# Mutations in an antibody Fv directed at a transcriptional regulator protein

The target was a transcriptional regulator protein, or possibly a single domain of it. The site addressed by the antibody Fv consisted mostly of helices, with adjoining loops, and mixed hydrophobic and aromatic side chains with many charged ones. All structures and outcomes described here were computed, and none was measured.

Target sequence: MGHSQLEKQKTHERIVTLAAKRLREEGLEGIGVADLMKEAGLTVGGFYKHFASRDELVAEAVQAAVEGQRRQMQERGIDPADVSLTDYAENYLGAFHRDHCGDGCAYAALTADIARSGETVRTIATEGMRKNIETMTARMPQADAAEARRNALIATCLMAGAVGLARAANDEALSDELLEAARSFMKELANGNGT

Starting Fv: VH: QVQLQQSGPRLVRPSQTLSLTCAISGDSINSARHAWNWIRQSPSRGLEWLGYTQDGLFTYNDYAVSVKSRITVNPDTSRNQFTLQLNSVTPEDTALYYCARQDLRSKFDYWGQGTLVTVSS VL: QSALTQPASVSGSPGQSITISCTGTSSDIKYYNSVSWYQQHPDKAPKVLLYYVNRRPSGVSSRFSGSKSGNTASLTISGLQAEDQADYHCSSRTSNNQWVFGGGTKLTVL

Structure prediction before any mutation:
């Protein structure tokens, strides 16, 4: 790859990364091409060198957001398969994930937006959801496969829901209580009976 | 018991980078619950929060608006410590610098001993 | 200078109760329960006394209590003792994930 092609690829990835952060902060309708390009230090004309449309950018940004936490682990040399249920739950249900929605789980930030979106975005999100549930199932301590999958589905709903509700609460003690309750339940689940 | 031990230079020249280190014992820097902060204190400004790193499976940072363009707080997992880098210092950056552990977003519950840093030529 | 305003000094006699105020210039105290209080003796690091307005960490005397009304938080020290002579700082988190401190209050025990 030549130098100018490498610089174009780096710029493209920077635009997508910024858009993925903005999506999670402001929702799917929160991306304005002009504002995004200004924030990236680029012109609006420069946008069309990378993307045919806003919808193309949104699709790439949703893909990046859905893969974001898995990619971050890999970049840090952490194999997602080696992360225990307890460690994952403690980190996911942490105050800092709640407070940095632009850098966090796409589903905690965007599930309602995705439900109102078109088929391209919903397809990307569904595939990411399937991968997340498979990874969560592998973390479950239950020997019975059907029980492990059922608990993974419940945990996925609980964790994304708890973060979403904790973000909505402006009472900081209540917000922290929601996260603590979910962490306590996940600790019980990781121990095979939770009690 | 948690202890935070600070180290670093006490004199820095203007325009240079101030670098401080905080070593953690009795706890792990890789904490989903705790963030690792720098807070400074001067007669003119009182206590002033500078920023943090939180380094679990993911890394999160926030920095005070007043220094955001000049500050970096980095975890060092292998040494169980974290650092402050503050670029382009001026005499206004002269202060007693503390590292502190933040529990969730509720409080700073453990503090280092403090390092008085003077910025002058 | 600070988004949180504290009186510069307060005084009291042993056995009395005193109250230190912390008033925000924004509505952060009014809408959020993020206020914490720190005691600082000379040449020592601050020590947390209260968090979430009125909660005490383990090991902190029940003589220290907290409250808020509107955009003002209050620290009350009952049964004042000589060792309570120190600086007291309030802190709050803002809606943009910043931490701010008050200017501090010097308590003198007469």
């Amino acid at each position: 790859m030549g130098h100018s092609q490498l610089e174009k690829q780096k710029t493209h990835e920077r635009i997508v990364t910024l858009a993925a952060k903005r999506l999670r902060e402001e929702g799917l309708e929160g991306i304005g091409v002009a504002d995004l390009m200004k924030e990236a230090g680029l012109t609006v004309g420069g946008f069309y060198k990378h993307f045919a449309s806003r919808d193309e950018l949104v699709a790439e940004a949703v893909q990046a957001a859905v893969e974001g936490q898995r990619r971050q682990m890999q970049e840090r040399g952490i194999d997602p398969a080696d992360v225990s249920l307890t460690d994952y739950a403690e980190n996911y249900l942490g105050a800092f994930h709640r407070d940095h929605c632009g850098d966090g789980c796409a589903y905690a930030a965007l599930t309602a937006d995705i439900a109102r979106s078109g088929e391209t975005v919903r397809t990307i999100a569904t595939e990411g959801m399937r991968k997340n549930i498979e990874t969560m199932t592998a973390r479950m301590p239950q020997a019975d496969a059907a029980e492990a999958r059922r608990n993974a589905l419940i945990a996925t709903c609980l964790m994304a829901g708890a973060v979403g509700l904790a973000r909505a609460a402006n009472d900081e003690a209540l917000s922290d209580e929601l996260l603590e309750a979910a962490r306590s339940f996940m600790k019980e689940l990781a121990n095979g009976n939770g009690t | 018991q948690v202890q935070l031990q600070q180290s670093g230079p006490r004199l820095v020249r203007p325009s240079q980078t101030l670098s401080l280190t905080c070593a953690i014992s009795g706890d792990s820097i890789n904490s989903a619950r705790h963030a690792w902060n720098w807070i400074r204190q001067s007669p003119s400004r009182g206590l002033e929060w500078l920023g943090y790193t939180q380094d679990g499976l993911f890394t999160y940072n926030d920095y005070a608006v007043s220094v955001k363009s000049r500050i970096t707080v980095n975890p060092d997992t292998s040494r169980n410590q974290f650092t402050l880098q503050l670029n382009s210092v001026t005499p206004e950056d002269t202060a007693l610098y503390y590292c502190a552990r933040q529990d969730l977003r509720s409080k700073f519950d453990y503090w280092g001993q403090g390092t008085l840093v003077t910025v002058s030529s | 200078q600070s988004a949180l305003t504290q009186p510069a000094s307060v005084s009291g006699s042993p056995g009395q109760s005193i109250t230190i105020s912390c008033t925000g210039t924004s509505s952060d105290i009014k809408y959020y329960n993020s206020v914490s209080w720190y005691q600082q003796h000379p040449d020592k690091a601050p020590k947390v006394l209260l968090y979430y307005v009125n909660r005490r960490p383990s090991g902190v005397s029940s003589r220290f209590s907290g409250s808020k009304s509107g955009n003002t938080a209050s620290l009350t020290i009952s049964g004042l003792q000589a060792e309570d002579q120190a600086d007291y700082h309030c802190s709050s988190r803002t809606s943009n994930n910043q931490w701010v401190f008050g200017g501090g209050t010097k308590l003198t025990v007469l």

Residues were numbered sequentially along each chain, without an antibody numbering scheme. In the starting model, heavy-chain CDR-H2 made most of the contacts, reaching from target Q69, M73 and R76 across Y88 and N91 to F96 and H100. CDR-H3 and the light chain met a largely acidic region that included target D99, E172 and D176. Each trial introduced one mutation into the template, meaning the highest-ranked design at that point, and was compared with it.

Trial 1. Heavy-chain Q54H, in CDR-H2, ranked better than the starting design. The glutamine had rested against target F96, and the histidine did the same. An imidazole ring may have been a better partner for the phenyl ring than a flexible amide. Elsewhere, light-chain N33 gained a hydrogen bond to target D171 and light-chain S34 came against target E172, so the benefit was not necessarily local. The mutation was carried forward in the template.

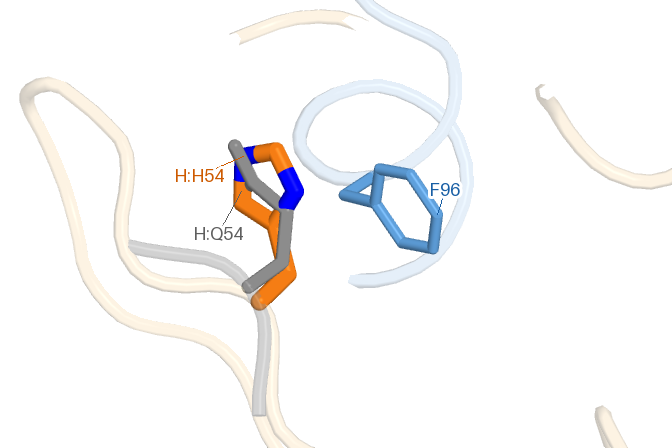
Heavy-chain Q54H beside target F96, with the old side chain in gray, the new one in orange and the target in blue. The close-ups each come from a single predicted structure, whose polar contacts are dashed; the description keeps to bonds found in a majority of the models.

Trial 2. With heavy-chain F58E, in CDR-H2, computed binding went down. The phenylalanine had lain across target Q69, Q72 and M73. Glutamate stayed against both glutamines and hydrogen-bonded to Q69, but lost M73. Packing also lapsed between heavy-chain Y52 and target H100, heavy-chain L57 and target Y88, and light-chain Y32 and target N170. The new polar bond apparently did not repay the loss of nonpolar coverage on this helix, and the template kept phenylalanine.

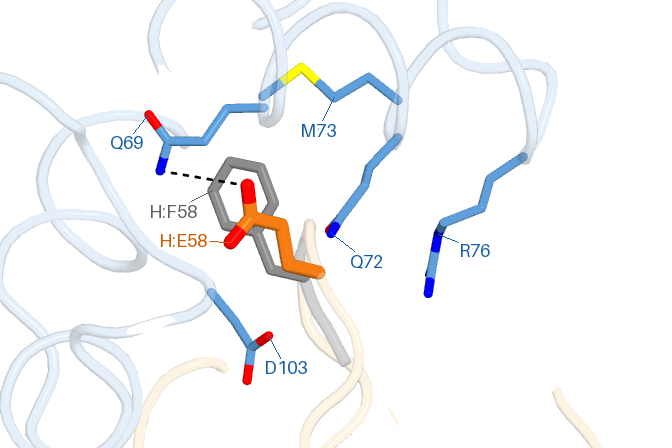
Heavy-chain F58E with target Q69, Q72, M73, R76 and D103.

Trial 3. Heavy-chain F58Y ranked lower than the template and was discarded. Tyrosine touched target Q69, Q72 and M73 just as phenylalanine had, although heavy-chain Y60 lost contact with target D103. The added hydroxyl may have been costly to remove from water without a bonding partner, but the contacts at the mutated position did not explain the result.

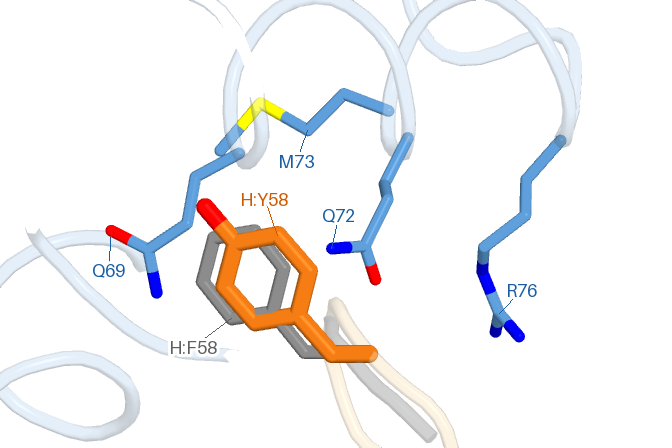
Heavy-chain F58Y with target Q69, Q72, M73 and R76.

Trial 4. Light-chain Y32G, in CDR-L1, was predicted to strengthen binding. In the template the tyrosine leaned on target N170, whereas glycine made no persistent contact with the target. Losing a contact did not itself account for the gain. Removing the bulky ring, or freeing the backbone, may have let CDR-L1 settle more easily beside this target loop. The mutation joined heavy-chain Q54H in the template.

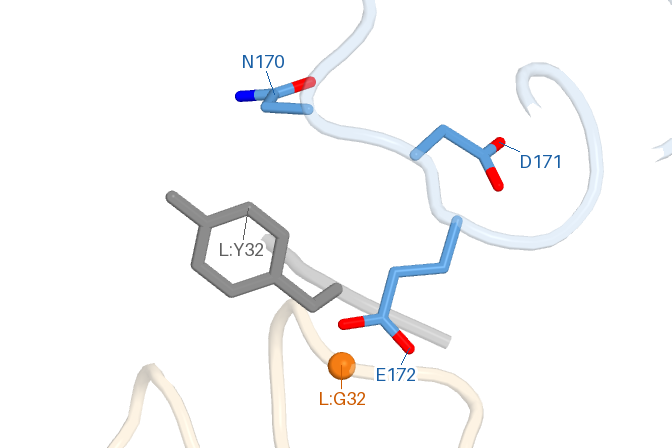
Light-chain Y32G near target N170, D171 and E172.

Trial 5. Heavy-chain T59L, in CDR-H2, ranked worse. Threonine had formed a hydrogen bond with target R76, and leucine merely lay against that residue. A hydroxyl can accept a hydrogen bond from arginine and a hydrocarbon cannot, which probably made leucine the poorer neighbor for this charge. The template was unchanged.

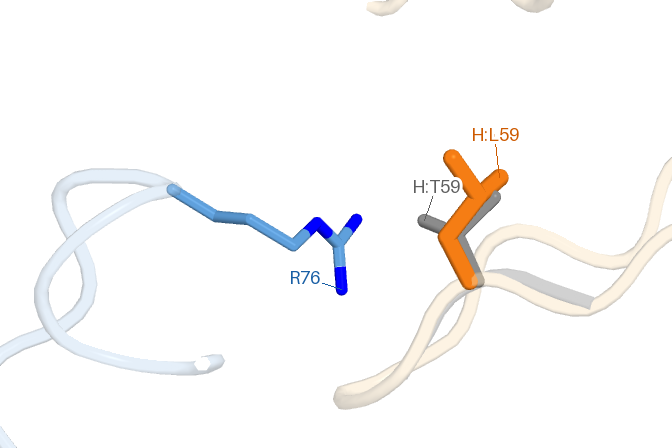
Heavy-chain T59L beside target R76.

Trial 6. Computed binding fell sharply with heavy-chain L57K, in CDR-H2. Leucine had nestled among target M73, I78, V83, Y88 and N91, while its backbone hydrogen-bonded to R76 and N91. Lysine preserved the backbone bonds, stayed against V83 and N91 and reached target D87, but gave up M73, I78 and Y88. Heavy-chain A32 also parted from target N91. The likely cause was a charged side chain placed in a largely hydrophobic pocket, with no salt bridge to compensate. Leucine was retained.

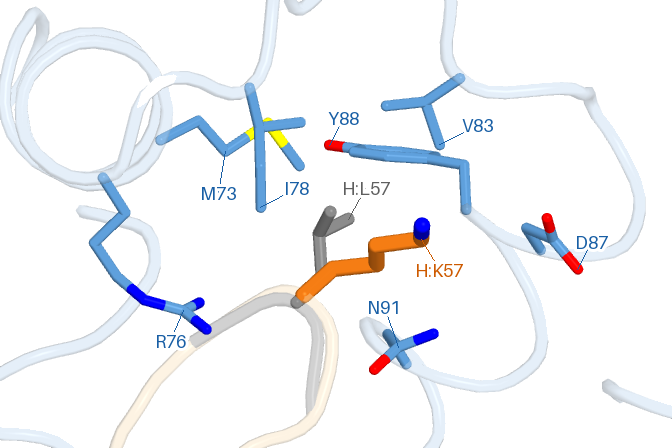
Heavy-chain L57K among target M73, R76, I78, V83, D87, Y88 and N91.

Trial 7. Light-chain N33F, in CDR-L1, ranked lower and was not kept. In the template the asparagine only grazed target E172 and A173. Phenylalanine pressed against target D171 and E172, and heavy-chain T59 gained a backbone hydrogen bond to target Q72. The added contact may have been of an unsuitable kind, since a nonpolar ring can screen carboxylates from water without replacing their hydrogen bonds.

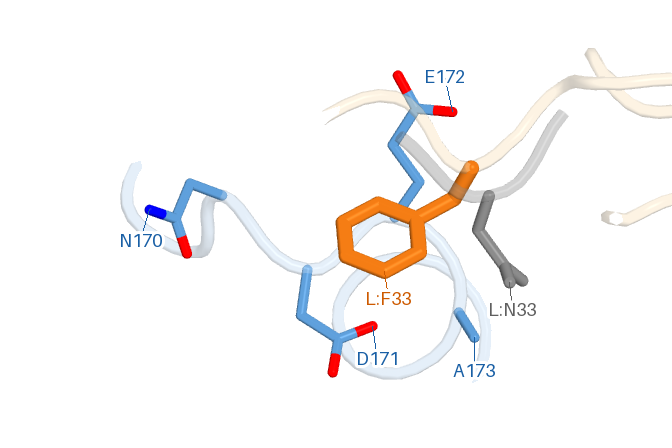
Light-chain N33F with target N170, D171, E172 and A173.

Trial 8. Heavy-chain Y60R, in CDR-H2, was predicted to weaken binding. Tyrosine had fitted against target F96, H97, H100 and D103. Arginine still touched F96 and H100 and hydrogen-bonded to target Q72 and the backbone of D103, but no longer met H97. Heavy-chain Y52 lost its hydrogen bond to target H100, while heavy-chain R105 gained contact with target D99. This cluster of target rings seemed to suit an aromatic partner better than a flexible cation, and tyrosine stayed in the template.

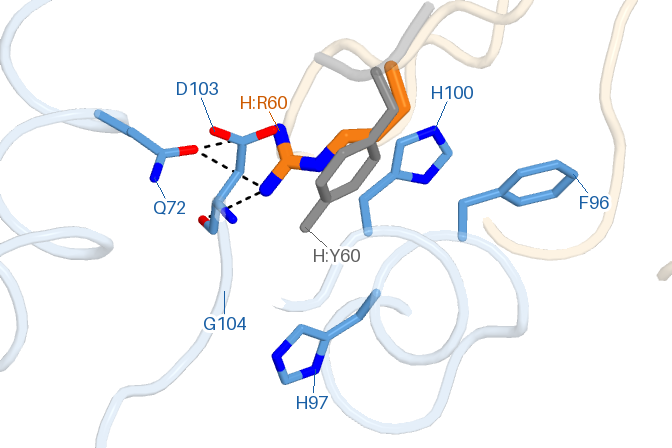
Heavy-chain Y60R with target Q72, F96, H97, H100 and D103.

Trial 9. Heavy-chain F58Y, now tested on the template containing light-chain Y32G, again ranked worse and was dropped. Both rings covered target Q69, Q72 and M73, so the contacts offered no explanation. The same outcome on two templates nevertheless suggested that the hydroxyl itself was unfavorable here.

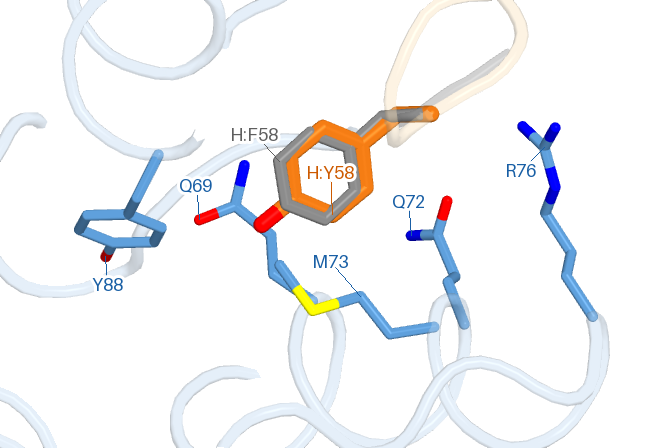
Heavy-chain F58Y with target Q69, Q72, M73, R76 and Y88.

Trial 10. Heavy-chain L57I lowered computed binding. Isoleucine kept the backbone hydrogen bonds to target R76 and N91 and touched M73, D87 and N91, but lacked leucine's contacts with I78, V83 and Y88. Because the two side chains are isomers, shape was the probable cause: branching nearer the backbone appeared to leave part of the pocket unfilled. The template kept leucine.

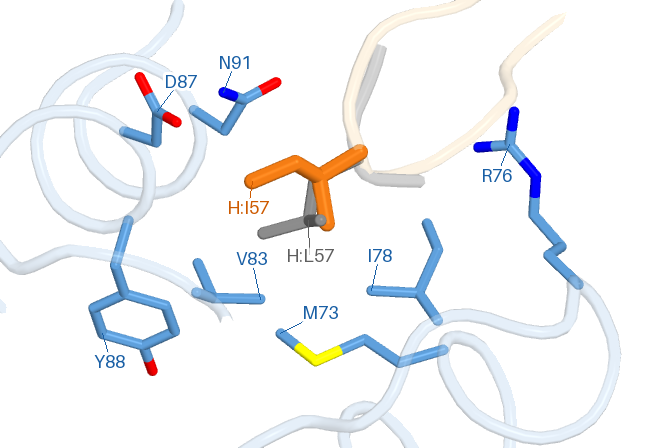
Heavy-chain L57I among target M73, R76, I78, V83, D87, Y88 and N91.

Trial 11. Heavy-chain H54N ranked about level with the template. Asparagine, like histidine, sat against target F96. Heavy-chain R105 gained contact with target A95 and a salt bridge to D176, and light-chain Y31 formed a main-chain hydrogen bond with the backbone of target E172. Heavy-chain R33 was no longer near the similarly charged target R183, but light-chain Y52 lost its hydrogen bond to target D176. These shifts may have offset one another, and a ring at heavy-chain position 54 did not appear essential. Histidine remained in the template.

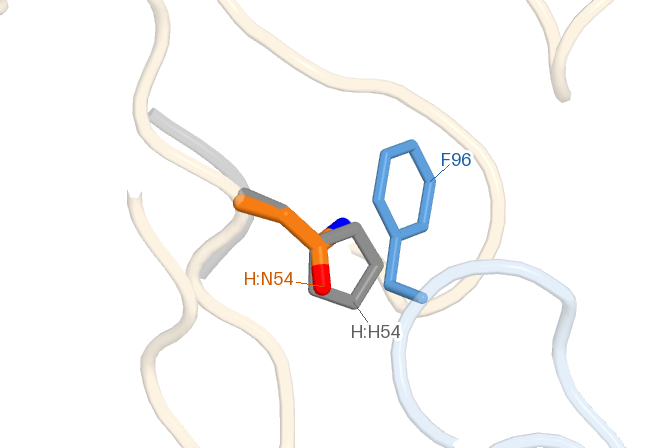
Heavy-chain H54N beside target F96.

Trial 12. Heavy-chain L57T ranked far lower and was discarded. Threonine retained the backbone bonds to target R76 and N91 and added a side-chain hydrogen bond to N91, but lost M73, I78, V83 and Y88. Among other shifts, heavy-chain F58 reached target Y88, heavy-chain R105 paired with target D176, and heavy-chain T59 traded its hydrogen bond to target R76 for a backbone bond to Q72. These contacts evidently could not make up for a side chain too short and polar for the pocket.

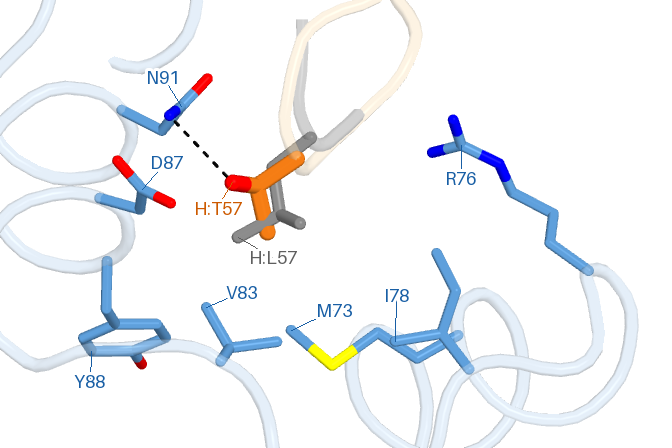
Heavy-chain L57T among target M73, R76, I78, V83, D87, Y88 and N91.

Trial 13. Heavy-chain Y60T was predicted to weaken binding greatly. Where tyrosine had spanned target F96, H97, H100 and D103, threonine reached only H100. Together with the milder loss for arginine, this suggested that the position needed reach and was best served by a broad aromatic face. The template did not change.

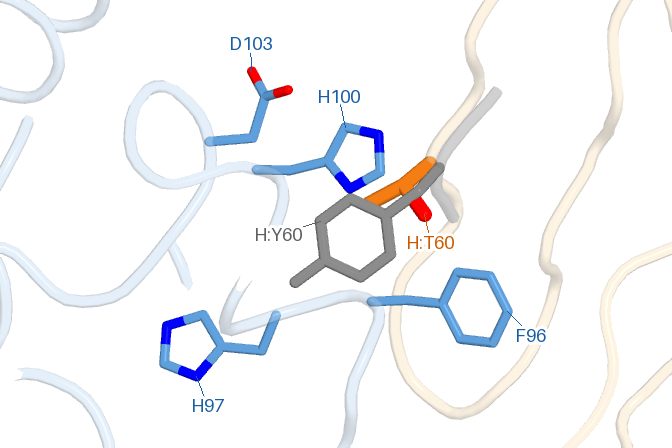
Heavy-chain Y60T with target F96, H97, H100 and D103.

Trial 14. Heavy-chain Y52W, in CDR-H2, ranked far worse. Tryptophan remained against target F96 and H100 but lacked tyrosine's hydrogen bond to H100, and light-chain N97 lost its hydrogen bond to the backbone of target D99. The larger indole may also have fitted poorly, so the missing bonds were not necessarily the whole cause. Tyrosine was retained.

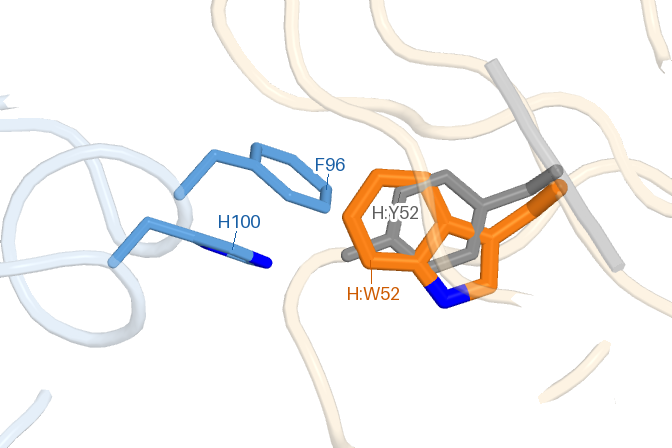
Heavy-chain Y52W with target F96 and H100.

Trial 15. With heavy-chain L104Q, in CDR-H3, computed binding went up. Leucine had simply touched target A95. Glutamine hydrogen-bonded to the backbone of A95 and to target R183, and also lay along that arginine. Its amide, both a donor and an acceptor, probably satisfied polar groups that leucine could not. Heavy-chain Y52 lost its hydrogen bond to target H100, suggesting that this bond was dispensable and that tryptophan's penalty had owed more to fit. The mutation was adopted.

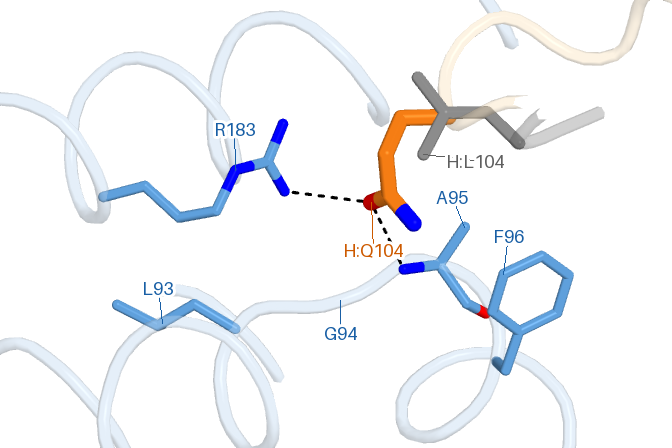
Heavy-chain L104Q with target L93, G94, A95, F96 and R183.

The best design overall combined heavy-chain Q54H and L104Q with light-chain Y32G. It ranked far better than the starting Fv, and its interface was predicted with confidence.

Final Fv: VH: QVQLQQSGPRLVRPSQTLSLTCAISGDSINSARHAWNWIRQSPSRGLEWLGYTHDGLFTYNDYAVSVKSRITVNPDTSRNQFTLQLNSVTPEDTALYYCARQDQRSKFDYWGQGTLVTVSS VL: QSALTQPASVSGSPGQSITISCTGTSSDIKYGNSVSWYQQHPDKAPKVLLYYVNRRPSGVSSRFSGSKSGNTASLTISGLQAEDQADYHCSSRTSNNQWVFGGGTKLTVL

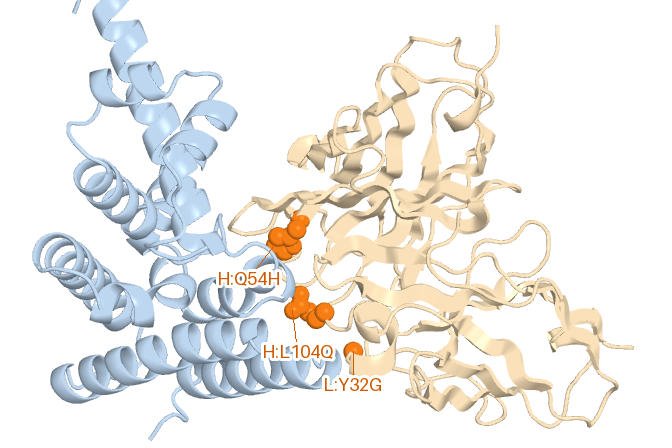
The whole final complex, with the target in pale blue, the Fv in pale orange and the side chains that differ from the start as orange spheres.

The predictions favored an interface carried by heavy-chain CDR-H2. On that chain they preferred leucine at 57 for the pocket of target M73, I78, V83 and Y88, phenylalanine at 58 over target Q69, Q72 and M73, and a hydrogen-bonding threonine at 59 beside target R76. Around target F96 and H100 they favored tyrosines at heavy-chain 52 and 60, with histidine or asparagine at 54. In the more polar part of the site, they favored glutamine at heavy-chain 104 to bridge target A95 and R183, together with glycine at light-chain 32 and asparagine at light-chain 33.

The changes to avoid, according to the predictions, were a charged, short or beta-branched residue at heavy-chain 57, a charge or hydroxyl at 58, a nonpolar replacement at 59, loss of the ring at 60 and a larger ring at 52. Bulky aromatics at light-chain 32 and 33, beside the target's acidic D171 and E172, were also disfavored. New hydrogen bonds appeared useful in polar surroundings, but did not compensate for lost hydrophobic or aromatic packing.